# Side chains at the interface between a nanobody and an AsnC/Lrp protein

The target is an archaeal transcription regulator AsnC/Lrp ligand binding domain-containing protein: MEISYVLIVSEMGSEQHVIERLQMIDEIKDVNRVWGAYDVVIKVVGPTSDAVRKIIQEKIRTIDGIKTTISLMISR

The starting binder is a nanobody of 120 residues: ELQLVESGGGLVQAGGSLTVSCAASGDILFILLSGWSRQAPGKERELVAEITWLGTTNYADTVKGRFTISRDNAKNTLYLQMNSLKPEDTAMYYCAALIVNSGLWAEAHWGQGTQVTVSG

This is the structural model for those sequences.
Amino acid sequence: MEISYVLIVSEMGSEQHVIERLQMIDEIKDVNRVWGAYDVVIKVVGPTSDAVRKIIQEKIRTIDGIKTTISLMISR
Amino acid sequence: ELQLVESGGGLVQAGGSLTVSCAASGDILFILLSGWSRQAPGKERELVAEITWLGTTNYADTVKGRFTISRDNAKNTLYLQMNSLKPEDTAMYYCAALIVNSGLWAEAHWGQGTQVTVSG
């Protein structure tokens, strides 16, 4: 199983909408608010690195109200 | 268990410099985001500076050019170098970090704060 942590910046006023949409995605195992320039951190889990990248690109980055994402793939 | 401990606060004259440090200890796999916030009496806590695991930094406009955030990953220690200090920089300075533990959970942690007082 592969894991990525993703820091997310939301459009102003969209933070709650983004959190609610993230919580609907099965591959996301953790959704937490953060501070500063970033609004939310999530944990994305998949069977391969390519599967995790695809989830991020196709299911997460397509959510209305997301402005920027930065991801870190865990190397085990 | 997991602890953030700030140090280096104190009294300094206007125009002076001070470095504050934040040492993280405990169950730390890696640190995703860390930074400094400050709170002056009667005011809301405000972001001062933050740094990601990639080294991307963000500074409040009020401190740009005067303050520098840095980290030592080998020691899990965060630094804030404060130059050209002004009386309005007087505040309690809090360290915060978003830390992944051995259970692969990302959690935010805050330190107890260190007081910086700028006279003059």

The site is a stretch of beta strands with an adjoining loop. The target's strands display largely hydrophobic side chains, including I3, Y5, L7, V41, I70 and L72, along with the charged D30 and K43. Its loop runs from V34 to Y38 and carries the rings of W35 and Y38. The nanobody meets this surface with its three binding loops, CDR1, CDR2 and CDR3, and with part of its framework. Numbering is sequential along each chain and follows no antibody scheme.

All structures and outcomes here are computed predictions, and binding has not been measured. Each mutant is made from the best design so far, called the reference, and is compared with it.

1. With E50W in CDR2 and V100L in CDR3, predicted affinity is far lower. In the reference, E50 rests against target G36 and hydrogen bonds to the backbone of target A37, while V100 touches target Y5. The mutant cannot be placed reliably. A bulky indole in place of a hydrogen-bonding carboxylate is a plausible cause, but the longer leucine may contribute.

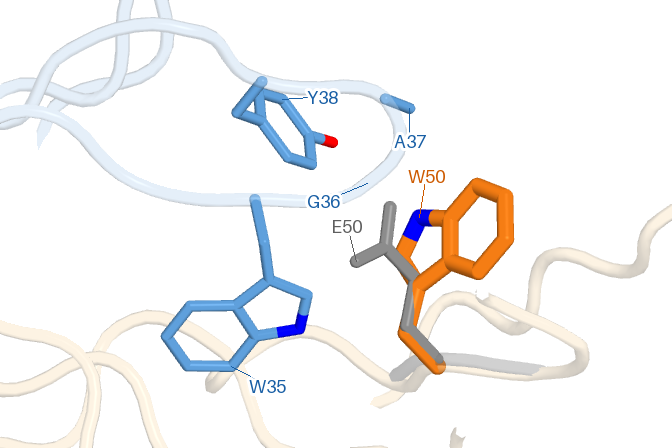
E50W, overlaid on the reference pose, with the old side chain in gray, the new one in orange and target W35, G36, A37 and Y38 in blue. Throughout, dashed lines are the polar contacts of just the one model drawn; the description keeps to bonds found in a majority of the models.

2. The mutant carrying I28R in CDR1 and L104G in CDR3 is strongly disfavored by the calculation. I28 has no consistent partner, whereas L104 lies against target I3 and makes backbone hydrogen bonds with target Y5 and K43. No dependable pose emerges after the swaps. Glycine removes the packing side chain and may loosen CDR3, though its effect cannot be separated from the arginine's.

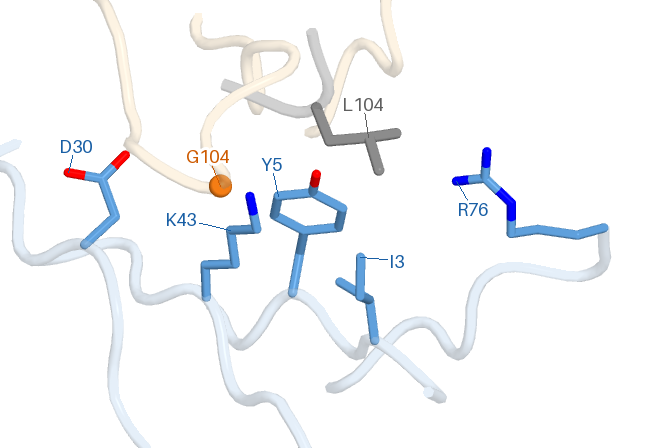
L104G, overlaid on the reference pose, with target I3, Y5, D30, K43 and R76.

3. L104Y and A106V, both in CDR3, give a higher predicted affinity. Y104 keeps leucine's contact with target I3 and its backbone bonds, and also reaches target R76, whose flat, charged end is a natural partner for a ring. V106 stays on target Y5 and gains a backbone hydrogen bond to target D30. Either swap could be responsible, and both pass into the new reference.

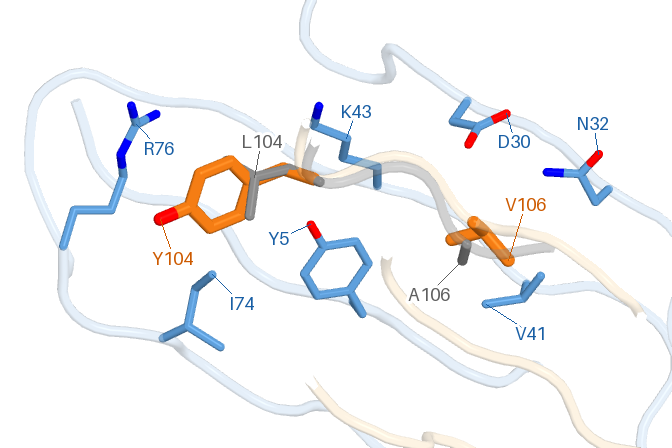
L104Y and A106V among target Y5, D30, K43 and R76.

4. Combining L32F in CDR1 with A97T in CDR3 yields what is expected to be a weaker binder. L32 touches only target Y5, while F32 spreads onto target L7, V41 and L72 as well. Position 97 grazes target W35 either way. Binder F30 loses its contact with target I74, so the new ring may gain ground at a neighbor's expense, or the threonine may fit poorly.

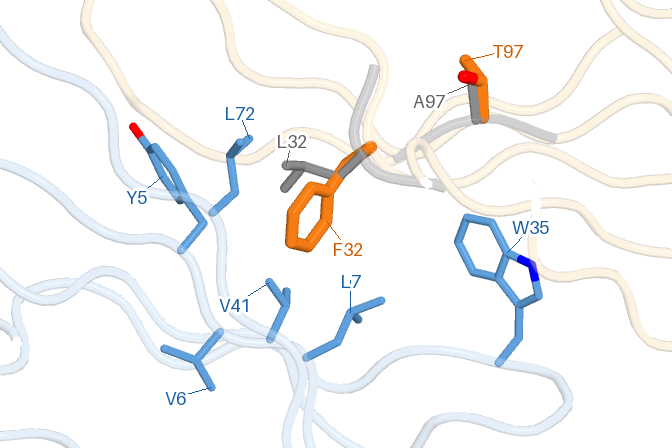
L32F and A97T with target Y5, L7, W35, V41 and L72.

5. W105V, in CDR3, leaves predicted affinity about the same. Tryptophan leans on target D30, whereas valine only brushes target Y5. The contact of binder Y104 with target R76 disappears too, as does the backbone bond from binder V106 to target D30. These interactions appear dispensable here, but the swap brings no gain and is not kept.

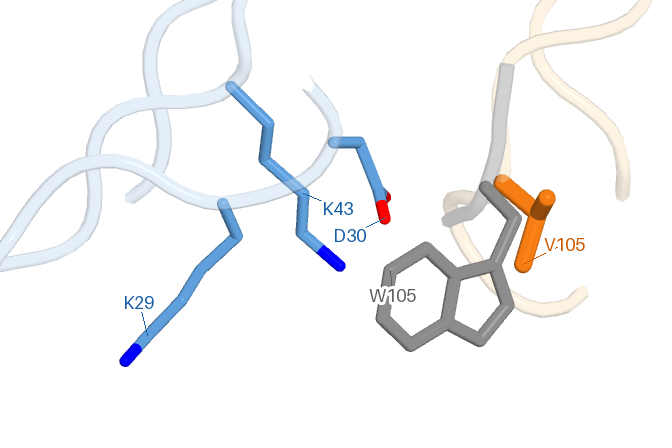
W105V beside target K29, D30 and K43.

6. L33Y in CDR1, paired with A96N in CDR3, is heavily disfavored by the calculation. In the reference, both positions make nonpolar contact with target W35, and L33 also meets target Y38. The mutant has no trustworthy pose. Tyrosine may be too large beside these rings, or asparagine too polar.

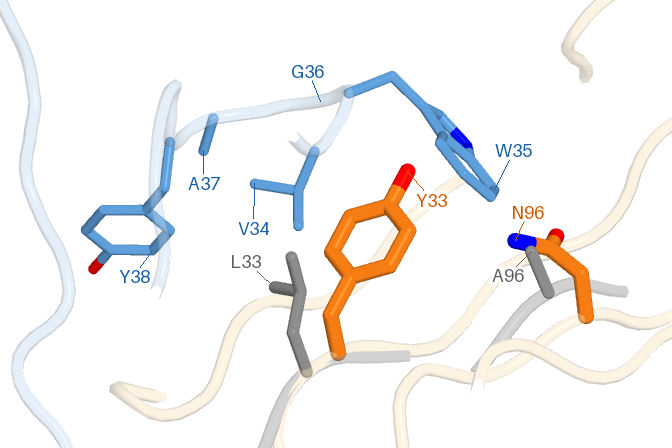
L33Y and A96N with the target loop from V34 to Y38.

7. Swapping in T52L in CDR2 and Y104G in CDR3 makes predicted affinity much lower. L52 retains threonine's contact with target Y38 and adds target L7. G104 keeps the backbone bonds to target Y5 and K43 but gives up target I3 and R76. Both mutants with glycine here fare badly, which suggests that the side chain matters, although each carries a second swap.

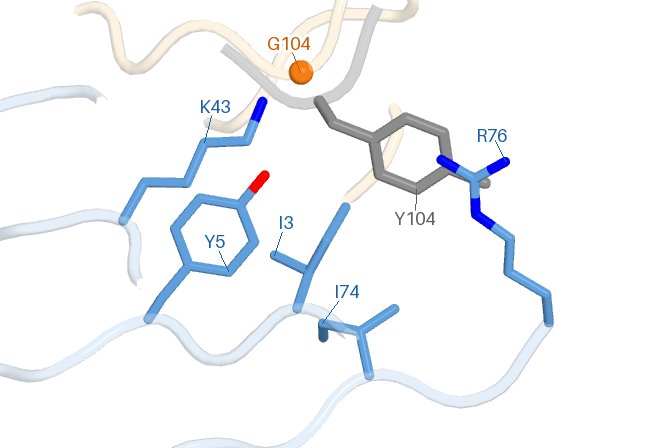
Y104G with target I3, Y5, K43, I74 and R76.

8. The single CDR2 swap E50R is expected to produce a far weaker binder. Glutamate sits against target G36 and bonds to the backbone of target A37, and with arginine the prediction settles on no reliable complex. A carboxylate can accept a hydrogen bond from a backbone NH. Arginine is longer, positive and a donor, so it probably cannot fill that role.

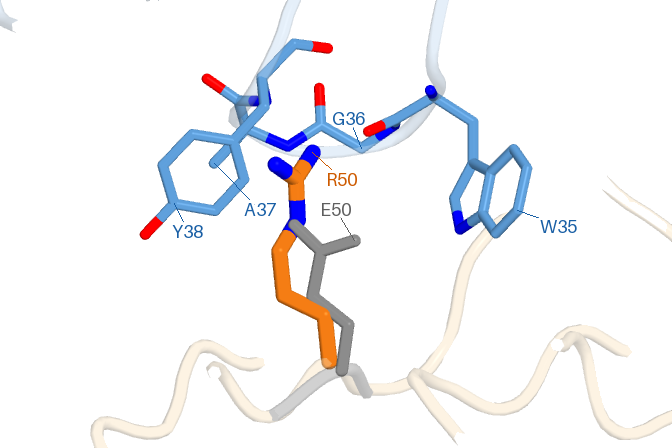
E50R, superimposed on the reference pose, with target W35, G36, A37 and Y38.

9. W105Y is neither favored nor disfavored by the calculation. The smaller ring hardly reaches target D30, and neighboring binder V106 again loses its backbone bond to that residue. As with valine, tryptophan's contact seems to add little at this CDR3 position. The reference keeps W105.

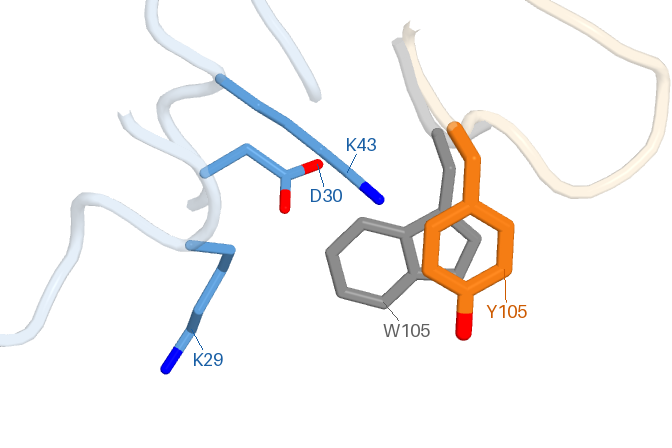
W105Y near target K29, D30 and K43.

10. With F30W in CDR1 and G103W in CDR3, the mutant is expected to bind much more weakly. F30 contacts target Y5, L72 and I74, of which W30 retains only I74. W103, like the glycine, merely skims target K43, and binder L98 comes away from target W35. The added bulk may shift the loops, but which tryptophan does the harm is unresolved.

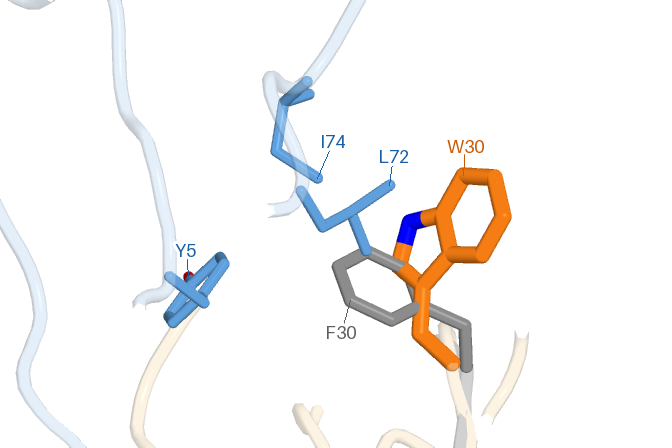
F30W with target Y5, L72 and I74.

11. A108T, in CDR3, is favored by the calculation. Alanine and threonine both lie against target W35, and no new partner appears. The slightly larger, branched side chain may fit the indole more closely, though the contacts alone do not explain the gain. T108 joins the reference.

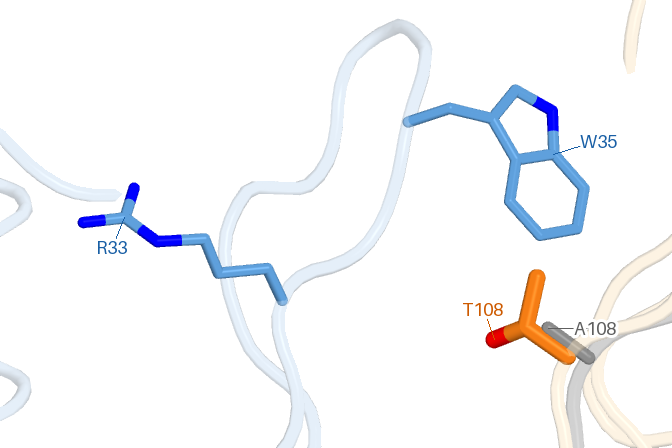
A108T beside target R33 and W35.

12. Trimming CDR1 with F30A makes little difference to predicted affinity. In the current reference, F30 rests only on target I74, and alanine scarcely touches it. The ring seems to be peripheral in this design, which would explain why it can go. The swap is not carried forward.

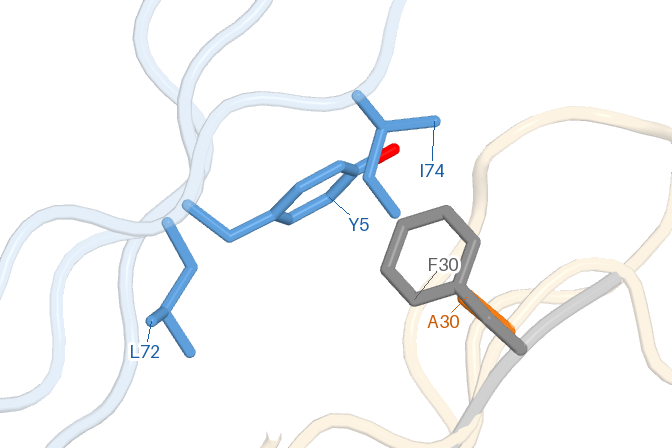
F30A with target Y5, L72 and I74.

13. After the CDR3 swaps L98F and G103D, predicted affinity is far lower. F98 keeps leucine's contacts with target V34, W35 and V41 and extends to target R33, but binder L33 loses its hold on target W35. Position 103 remains only marginally in touch with target K43, despite now carrying the opposite charge. Crowding around target W35 is one possible cause, and the loss of glycine's flexibility is another.

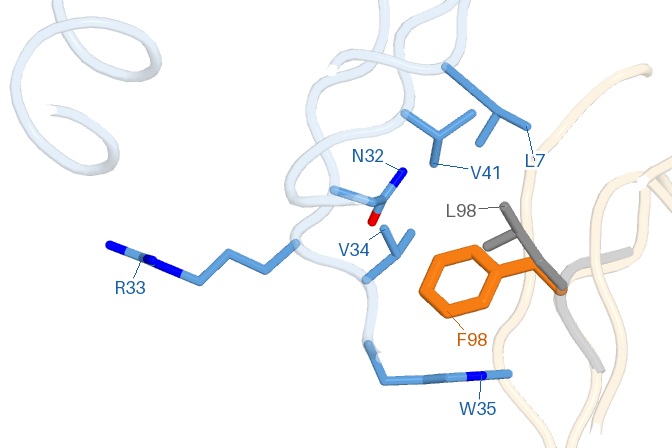
L98F among target L7, R33, V34, W35 and V41.

14. The CDR3 mutant A96I is expected to bind about as well as the reference. Isoleucine takes over alanine's contact with target W35, while W110 in the binder's framework loses its own contact with that ring. This looks like an even exchange of nonpolar surface, and A96 stays.

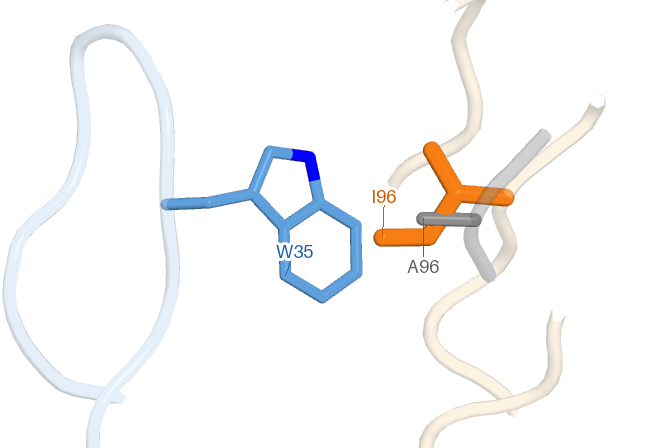
A96I next to target W35.

15. W105E and V106H together leave predicted affinity essentially unchanged. In CDR3, E105 gives up tryptophan's contact with target D30 and only grazes target Y5. H106 remains on target Y5, spreads onto target D30, N32 and V41, and hydrogen bonds to the backbone of that aspartate. This partly polar patch seems to tolerate polar partners without rewarding them, and neither swap is kept.

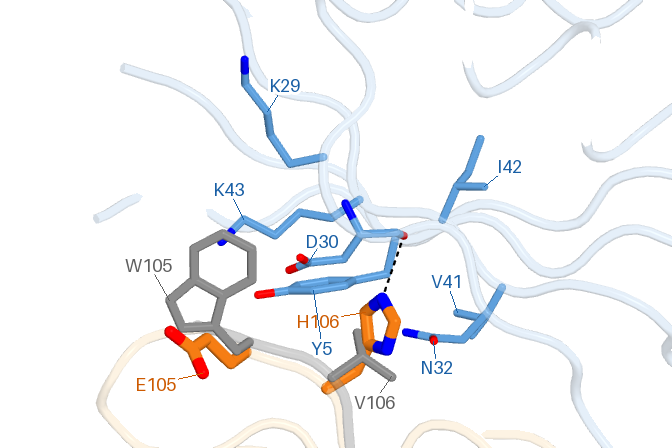
V106H and W105E with target Y5, D30, N32, V41 and K43.

16. E50R, now tried with T108 present, is again strongly disfavored by the calculation. In this reference, E50 touches target G36 and Y38 and hydrogen bonds to target W35 and the backbone of target A37. The arginine mutant once more lacks a reliable pose, supporting the idea that this target loop needs a compact hydrogen bond acceptor.

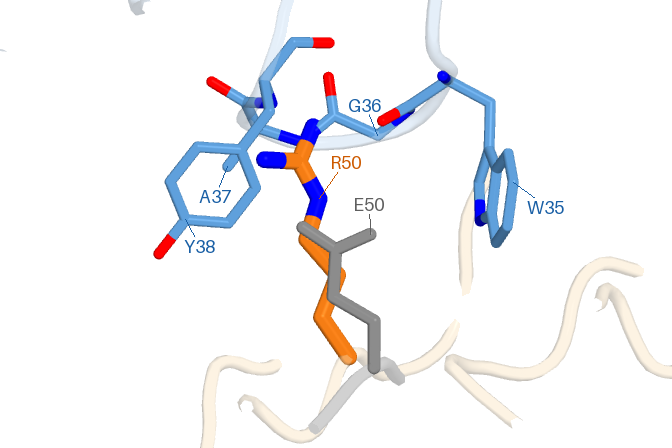
E50R, laid over the reference pose, beside target W35, G36, A37 and Y38.

17. With T56I in CDR2, the nanobody is expected to be a stronger binder. Threonine lightly brushes target Y38, and isoleucine brushes both that ring and target I70. Replacing a hydroxyl with hydrocarbon may suit this hydrophobic rim, although such faint contacts are a thin explanation. The mutant becomes the reference.

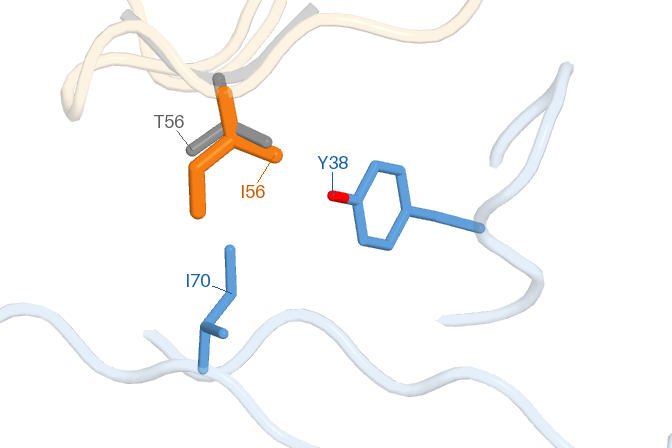
T56I with target Y38 and I70.

18. V106P, in CDR3, lowers predicted affinity. Proline still meets target Y5 but has no backbone NH, and the bond to target D30 disappears. Binder L98 also loses target V34. Mutants 5 and 9 shed the same bond at no clear cost, so distortion of CDR3 by the rigid ring is the likelier reason. V106 is retained.

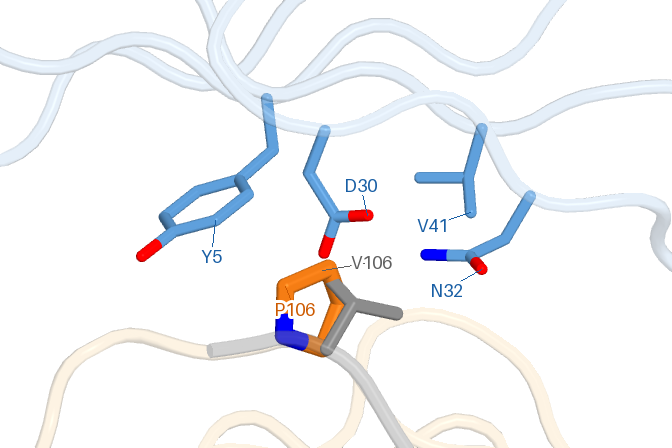
V106P with target Y5, D30, N32 and V41.

19. The CDR1 swap L33V is disfavored by the calculation. Leucine lies against target W35 and Y38, whereas valine leaves both and contacts target L7. Since both side chains are hydrophobic, the difference probably comes from reach and shape. The reference keeps L33.

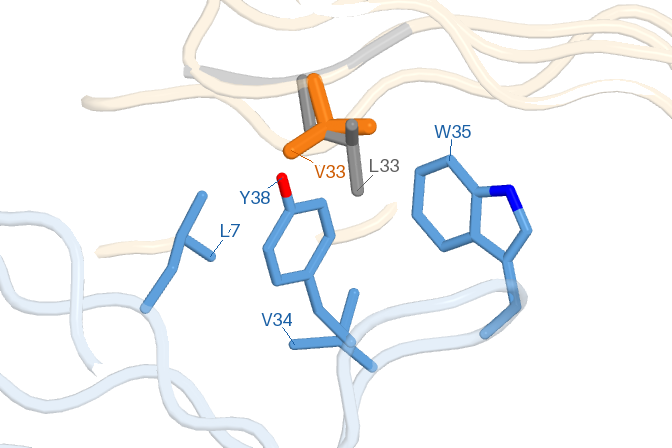
L33V with target L7, V34, W35 and Y38.

The best design overall is mutant 17, which carries T56I, L104Y, A106V and A108T: ELQLVESGGGLVQAGGSLTVSCAASGDILFILLSGWSRQAPGKERELVAEITWLGITNYADTVKGRFTISRDNAKNTLYLQMNSLKPEDTAMYYCAALIVNSGYWVETHWGQGTQVTVSG

Its predicted affinity is far higher than that of the starting nanobody, and its interface is modelled with confidence.

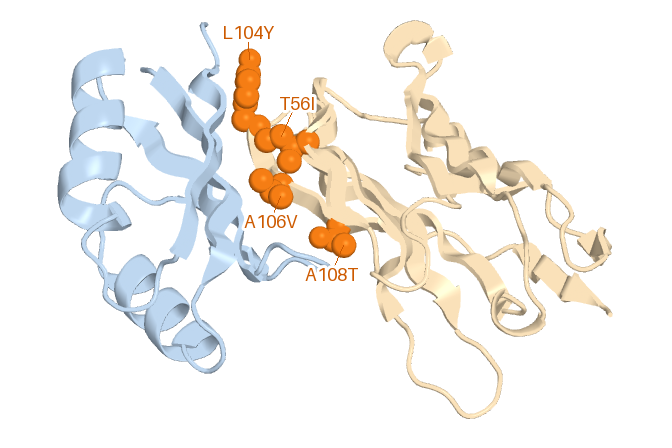
The whole final complex, with the target in pale blue, the binder in pale orange and the side chains that differ from the start as orange spheres.

At the target's loop, the predictions favor a hydrogen bond acceptor amid closely fitting side chains. Binder E50 supplies the acceptor for the backbone of target A37. Binder L33, A96, L98, T108 and W110 gather around target W35, with leucine preferred over valine at 33 and threonine over alanine at 108. Isoleucine is favored over threonine at binder position 56, near target Y38 and I70.

On the target's strands, the predictions favor binder Y104 and V106 as a pair: a ring that reaches target I3 and R76 while its backbone bonds to the strands, and a compact hydrophobic residue on target Y5. Binder L32 and V100 also cover that tyrosine. Binder W53 covers target L7 and I70 through L72, though no mutant tests it. There is more freedom at binder position 105, and alanine at 30 or isoleucine at 96 is tolerated.

The predictions argue most directly against arginine at binder position 50, proline at 106 and valine at 33. Paired swaps also cast doubt on glycine at 104 and on larger aromatics at 30, 32, 33, 50 and 98. Touching more of the target does not by itself raise predicted affinity, and the favored swaps are modest increases in size that preserve the contacts already in place.